The starting design is a 120-residue nanobody set against a GIY-YIG domain-containing protein from a Puniceicoccaceae bacterium. Every structure and binding outcome here is a computational prediction, and none comes from an assay.

Target: MSSYSQSGTWSVYIIRCADSTLYTGISTNVTRRFEEHTSSSPRSAKYLRGRTPLELIYAKEIGTQSEATIEERRIKALTKAQKLNLVAELS

Starting binder: QVQLQESGGGLVQPGGSLRLSCTASESVISVLRMGWYRQISGKERELVARIIPVLDRIDYSDSVKGRFTITRDNTKNTVYLQMNSLKRGDTAVYYCNARAIIGNKSEEIWGQGTQVTVSS

Backbone model:
Amino acid sequence: MSSYSQSGTWSVYIIRCADSTLYTGISTNVTRRFEEHTSSSPRSAKYLRGRTPLELIYAKEIGTQSEATIEERRIKALTKAQKLNLVAELS
Amino acid sequence: QVQLQESGGGLVQPGGSLRLSCTASESVISVLRMGWYRQISGKERELVARIIPVLDRIDYSDSVKGRFTITRDNTKNTVYLQMNSLKRGDTAVYYCNARAIIGNKSEEIWGQGTQVTVSS
């Protein structure tokens, strides 16, 4: 995986797959990234391929790439129920 | 800018019915919840009904359970509030509210409000 500094604010997001599994990622442009995941793009995540339709259920601006990576790891370590609690807390 | 378009308010006699509708603009990536609040004159805005699709959850306030039904049109980012057996105490400004993902974050959006008046 190639990594480098990118300008802009990094966000963390969660996608719900057709099989109800949850995928966590980070991006500076969640809209574009979600479109990449929903298309046949080579840039789509391997995990999401074949799990369409996809639903974006969480997005939050975090800050630097390093900060967003830390939050991504924290969210990935949560159970499915705990991740869904993040969605419910948006109310 | 994302906007909510409300319709269906008006004047109705006690025991009557109204149907409200609310549509979010097409620029919204994902609707996390959508529903209705109301403000009775002199009181704080209060939840009436909302749908949270990803959680398969519908919430109603106790004061409207059994009389109001919220439904969603999955293809149009639209929710409807069917209000039956209306009472004078239902008189309020009804506001559509949505939480949606726009760009890189969740945002909360309020409609302008539509007046519902229950009076003989």

Numbering runs sequentially along each chain. The binder's CDR3 lies along a target strand: I101 rests against target L56 through A59, S106 pairs backbones with target A59, and K105 touches target E61. In CDR1, S30 hydrogen-bonds to the backbone of target L56, and L32 meets target I57. In CDR2, V54 and L55 reach the target helix carrying L84, V87 and A88. Each step changes the parent, meaning the best design so far.

The first step is K105I, replacing the lysine beside target E61. The variant shows poorer predicted binding and is set aside. Isoleucine still touches E61, but binder S106 loses its backbone pairing with target A59. A positive side chain probably suits this acidic neighbor better.

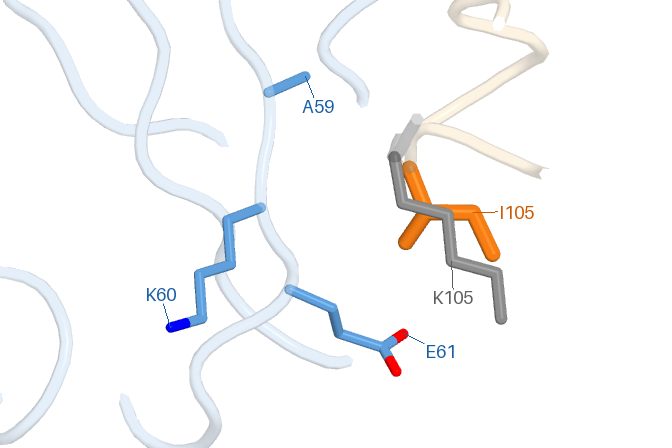
K105I beside target A59, K60 and E61, with the old side chain gray, the new one orange and target residues blue. These views use one predicted model apiece and draw its polar contacts as dashes; only those that persist from model to model count as bonds in the text.

E108R reverses the charge of a CDR3 residue with no consistent target contact. The modeled complex suggests that binding does not change, so the parent stays. Arginine hydrogen-bonds to the backbone of target S91, but this chain end may be too mobile to offer much.

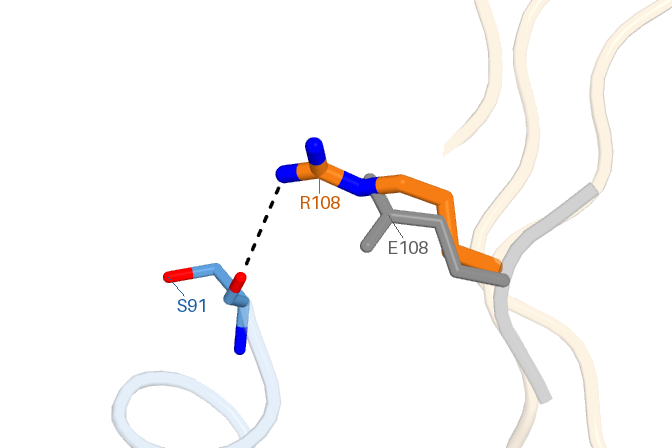
E108R near target S91.

L32N puts an amide in place of the leucine against target I57. Its predicted binding is probably indistinguishable from the parent's, and it is not carried forward. Asparagine only grazes target I57 and V87, suggesting that leucine's packing adds little in this pose.

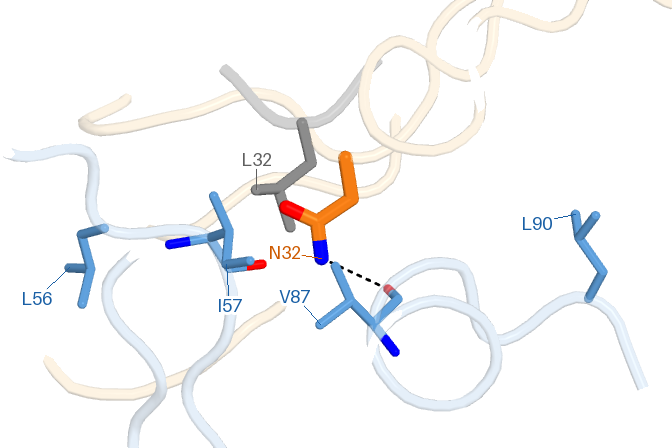
L32N with target L56, I57, V87 and L90.

R99Y+N104M changes two CDR3 residues. R99 has no stable partner, while N104 hydrogen-bonds to target S11, T28 and V30 and touches E61. The variant is a keeper, predicted to bind better, and becomes the parent. Y99 hydrogen-bonds to target K60 and lies against A88 and E89, while M104 settles among target T31, F34 and L56. Binder R33 also gains a salt bridge to target E89, and binder S30 a hydrogen bond to target E55. Burying more nonpolar surface plausibly helps, though neither change can be credited alone.

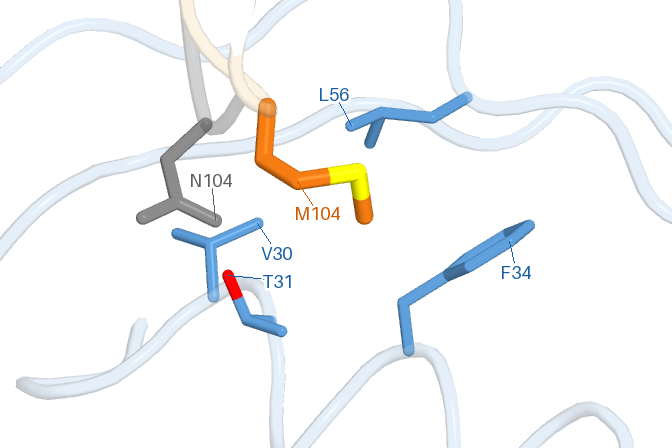
N104M among target V30, T31, F34 and L56, with the old binder laid onto the new pose.

L55D+M104Y replaces the leucine on target L84 and the methionine on target T31, F34 and L56. The pair greatly weakens predicted affinity and is discarded. The pose shifts: Y104 reaches target Y4, S5, N29 and V30, D55 scarcely meets target L84, and binder R33 loses its salt bridge. Both changes bring polar groups to largely nonpolar contacts, so either could be responsible.

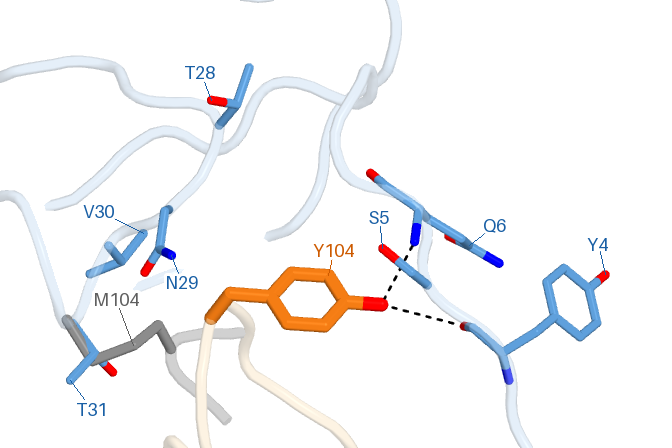
M104Y near target Y4, S5, N29 and V30, with the old binder laid onto the new pose.

R50L+K105F removes two positive charges: CDR2's R50 brushes target L90, and K105 now forms a salt bridge with target E61. Predicted binding suffers badly, and the parent stands. No reliable pose emerges, so contacts cannot explain the result, although phenylalanine could not keep that salt bridge.

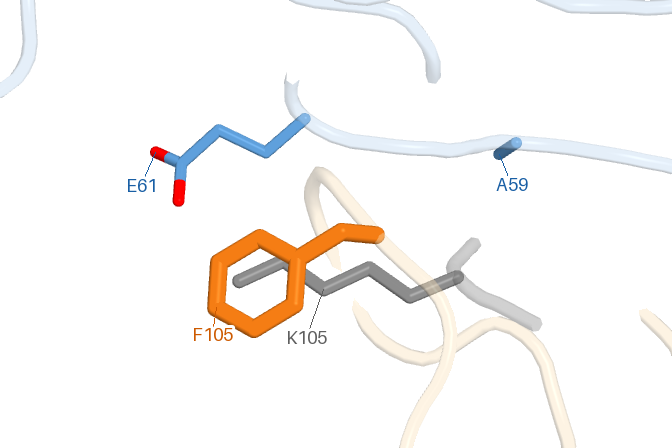
K105F beside target A59 and E61.

L32N returns, on a parent whose leucine touches both I57 and V87 of the target. The variant shows better predicted binding and becomes the parent. N32 hydrogen-bonds to the backbone of target I57 and fits against V87 and A88. The CDR3 changes seem to position the amide where it can use the strand's backbone. A change that is neutral in one background can help in another.

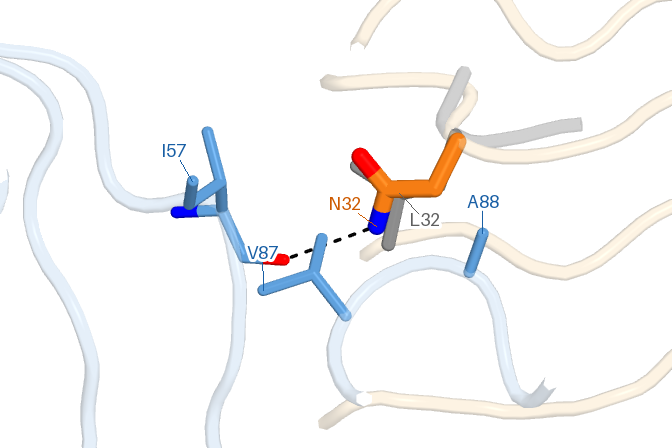
L32N with target I57, V87 and A88.

K105S shortens the lysine that lies against target E61 and pairs with its charge. The modeled complex suggests looser binding, so lysine stays. Serine makes only glancing contact with target A59, and binder S30 loses its bond to target E55. Losing a long, positive side chain is the likely cost, consistent with the other replacements here.

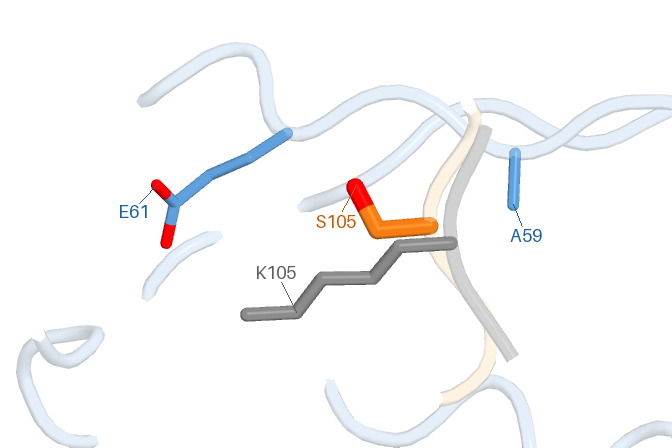
K105S beside target A59 and E61.

D56G removes a CDR2 side chain with no lasting target contact. The prediction is probably no different from the parent's, and the change is left behind. Glycine finds no partner either, as expected for a position outside the interface.

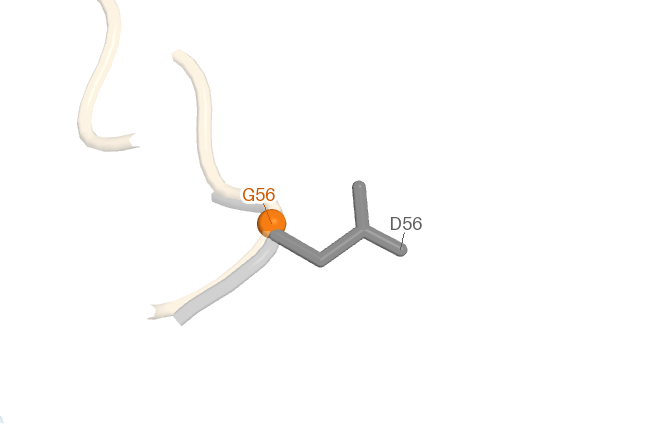
D56G, with no target residue close enough to be drawn.

S30T+R33A alters CDR1, where S30 bonds to target E55 and the L56 backbone, and R33 bonds to the backbone of target A88 and E89 while pairing with E89's charge. This variant is one to drop, with far worse predicted binding. T30 keeps only the L56 bond, A33 hardly reaches A88, and binder N32 and Y99 lose packing on the target helix. The lost polar links may have steadied their neighbors too.

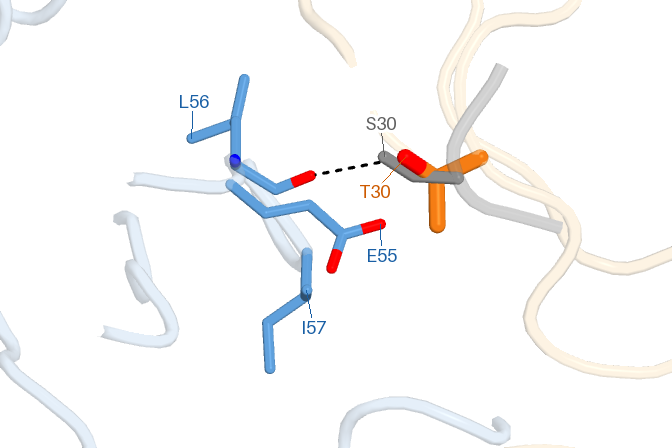
S30T beside target E55, L56 and I57.

S30F+R33K revisits the same links to the target's strand and its A88 and E89. It weakens predicted affinity and is not kept. F30 lies against target R16, E55 and I57 without serine's hydrogen bonds, while K33 bonds to the target A88 backbone but makes no salt bridge. Positive charge alone may not replace arginine's branched head, though the two changes cannot be separated.

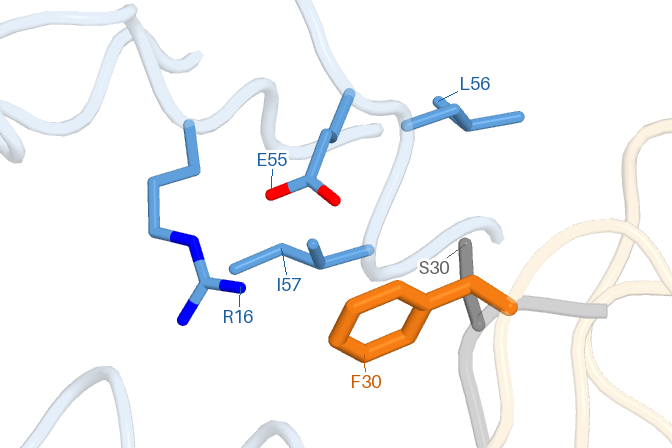
S30F with target R16, E55, L56 and I57.

N32Y+V54W puts aromatic rings in place of the asparagine bonded to target I57 and the valine on target L84 and V87. Computed binding suffers severely, leaving the parent in place. There is no dependable pose to read, so crowding between the target's strand and helix is only a guess.

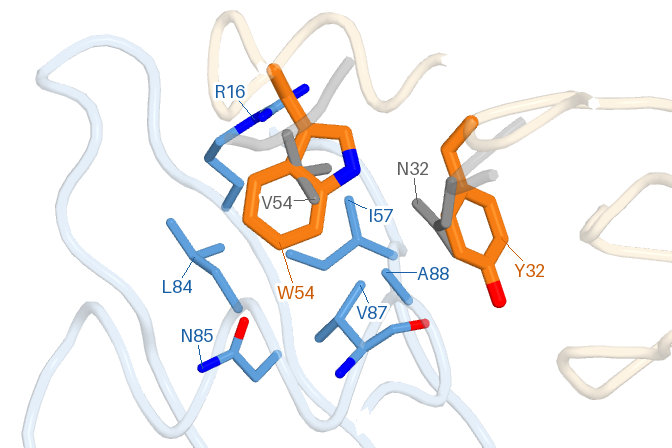
N32Y+V54W laid onto the earlier design's pose, near target R16, I57, L84 and V87.

M104F exchanges the methionine against target T31, F34 and L56 for a ring. The variant shows essentially unchanged predicted binding, and methionine stays. Phenylalanine touches the same residues, suggesting that this patch accepts either nonpolar shape.

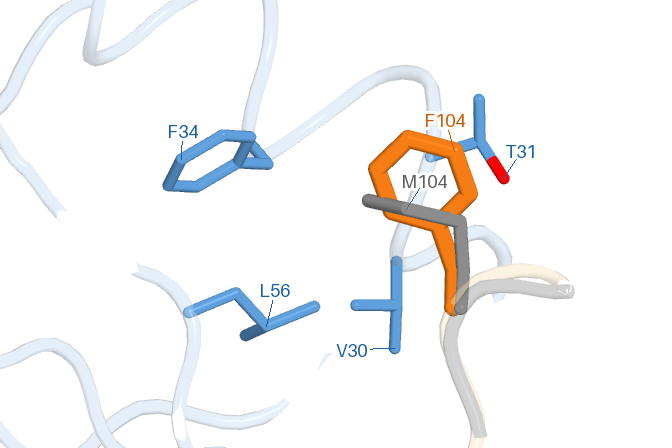
M104F among target V30, T31, F34 and L56.

S30F+S106Y enlarges two serines, the first bonded to target E55 and L56, the second to the backbone of target A59. Modeling suggests much looser binding, and the pair is rejected. The pose is too uncertain to show why, but small polar residues may fit this strand better than bulky rings.

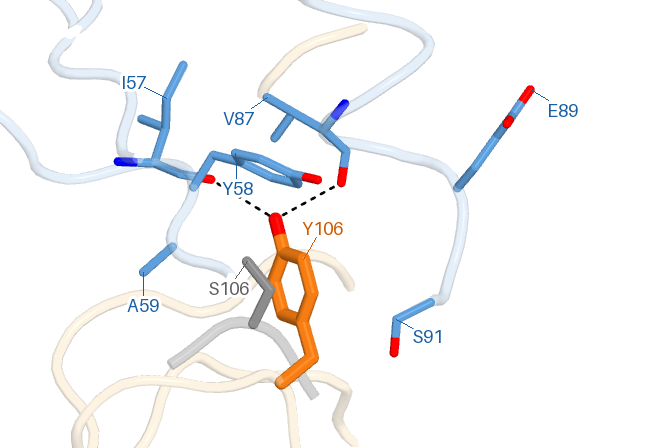
S106Y near target I57, Y58, A59 and E89.

L55S+R57L changes CDR2, where L55 rests on target L84 and R57 skims target N85 and L90. The variant is predicted to be far looser than the parent, which is retained. S55 nearly loses touch with L84, and L57 finds no regular partner. Lost nonpolar packing is a plausible cause, though removing arginine may contribute.

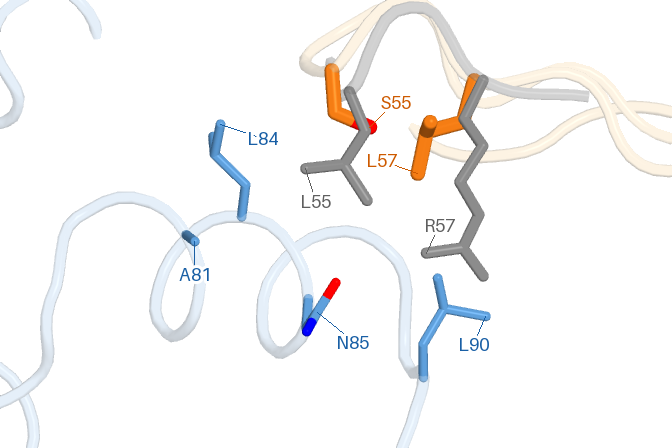
L55S+R57L near target A81, L84, N85 and L90.

I52M+Y99W replaces the CDR2 isoleucine on target L90 and the tyrosine on target V87, A88 and E89. The variant is dropped, as it is predicted to bind far worse. M52 still meets L90, and W99 touches E89 and bonds to the V87 backbone, but binder R33 loses its salt bridge. The larger ring may disturb that pairing, although methionine's share is unknown.

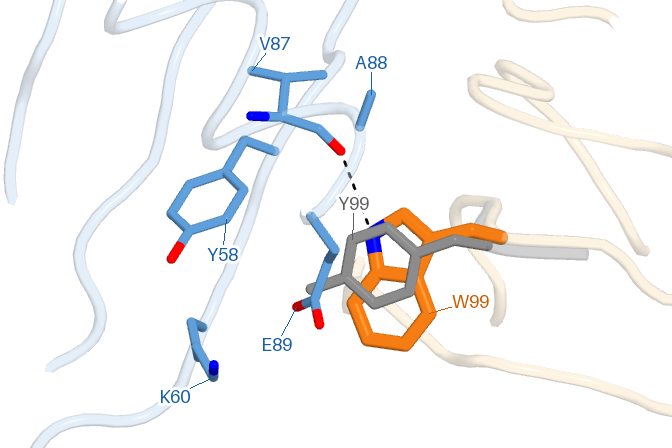
Y99W with target Y58, K60, V87, A88 and E89.

L55G strips away the side chain resting on target L84. It sharply weakens predicted affinity, so leucine stays. Glycine makes almost no contact with L84, and binder N32 loses its packing on target A88. Together with the aspartate and serine variants, this single change suggests that the position needs nonpolar bulk.

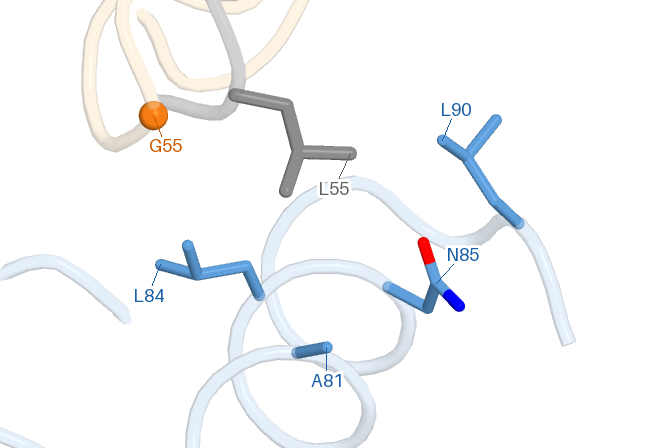
L55G near target A81, L84, N85 and L90.

The best design overall is L32N+R99Y+N104M, predicted to bind far better than the start, with a confidently modeled interface.

Final binder: QVQLQESGGGLVQPGGSLRLSCTASESVISVNRMGWYRQISGKERELVARIIPVLDRIDYSDSVKGRFTITRDNTKNTVYLQMNSLKRGDTAVYYCNAYAIIGMKSEEIWGQGTQVTVSS

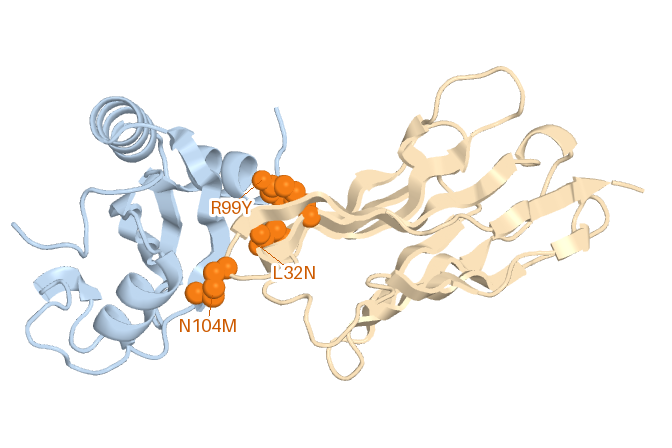
The whole final complex, with the target pale blue, the binder pale orange and side chains that differ from the start as orange spheres.

The predictions favor a binder that follows the target strand from E55 to E61 with compact hydrogen-bonding residues, namely S30, N32 and S106, and salt-bridges to target E89 and E61 through R33 and K105. Around these they favor close packing: binder I101 on the strand, methionine or phenylalanine at 104 against target T31, F34 and L56, and binder I52, V54, L55 and Y99 over the target stretch from L84 to L90. Single changes give the clearest support for leucine at 55, lysine at 105 and, once Y99 and M104 are present, asparagine at 32. The changes tried at binder positions 56 and 108 offer no predicted gain. The predictions argue against shrinking L55 or removing either salt bridge and, on the evidence of paired changes only, against bulky rings at binder positions 30, 32, 54 and 106, tryptophan at 99 or tyrosine at 104.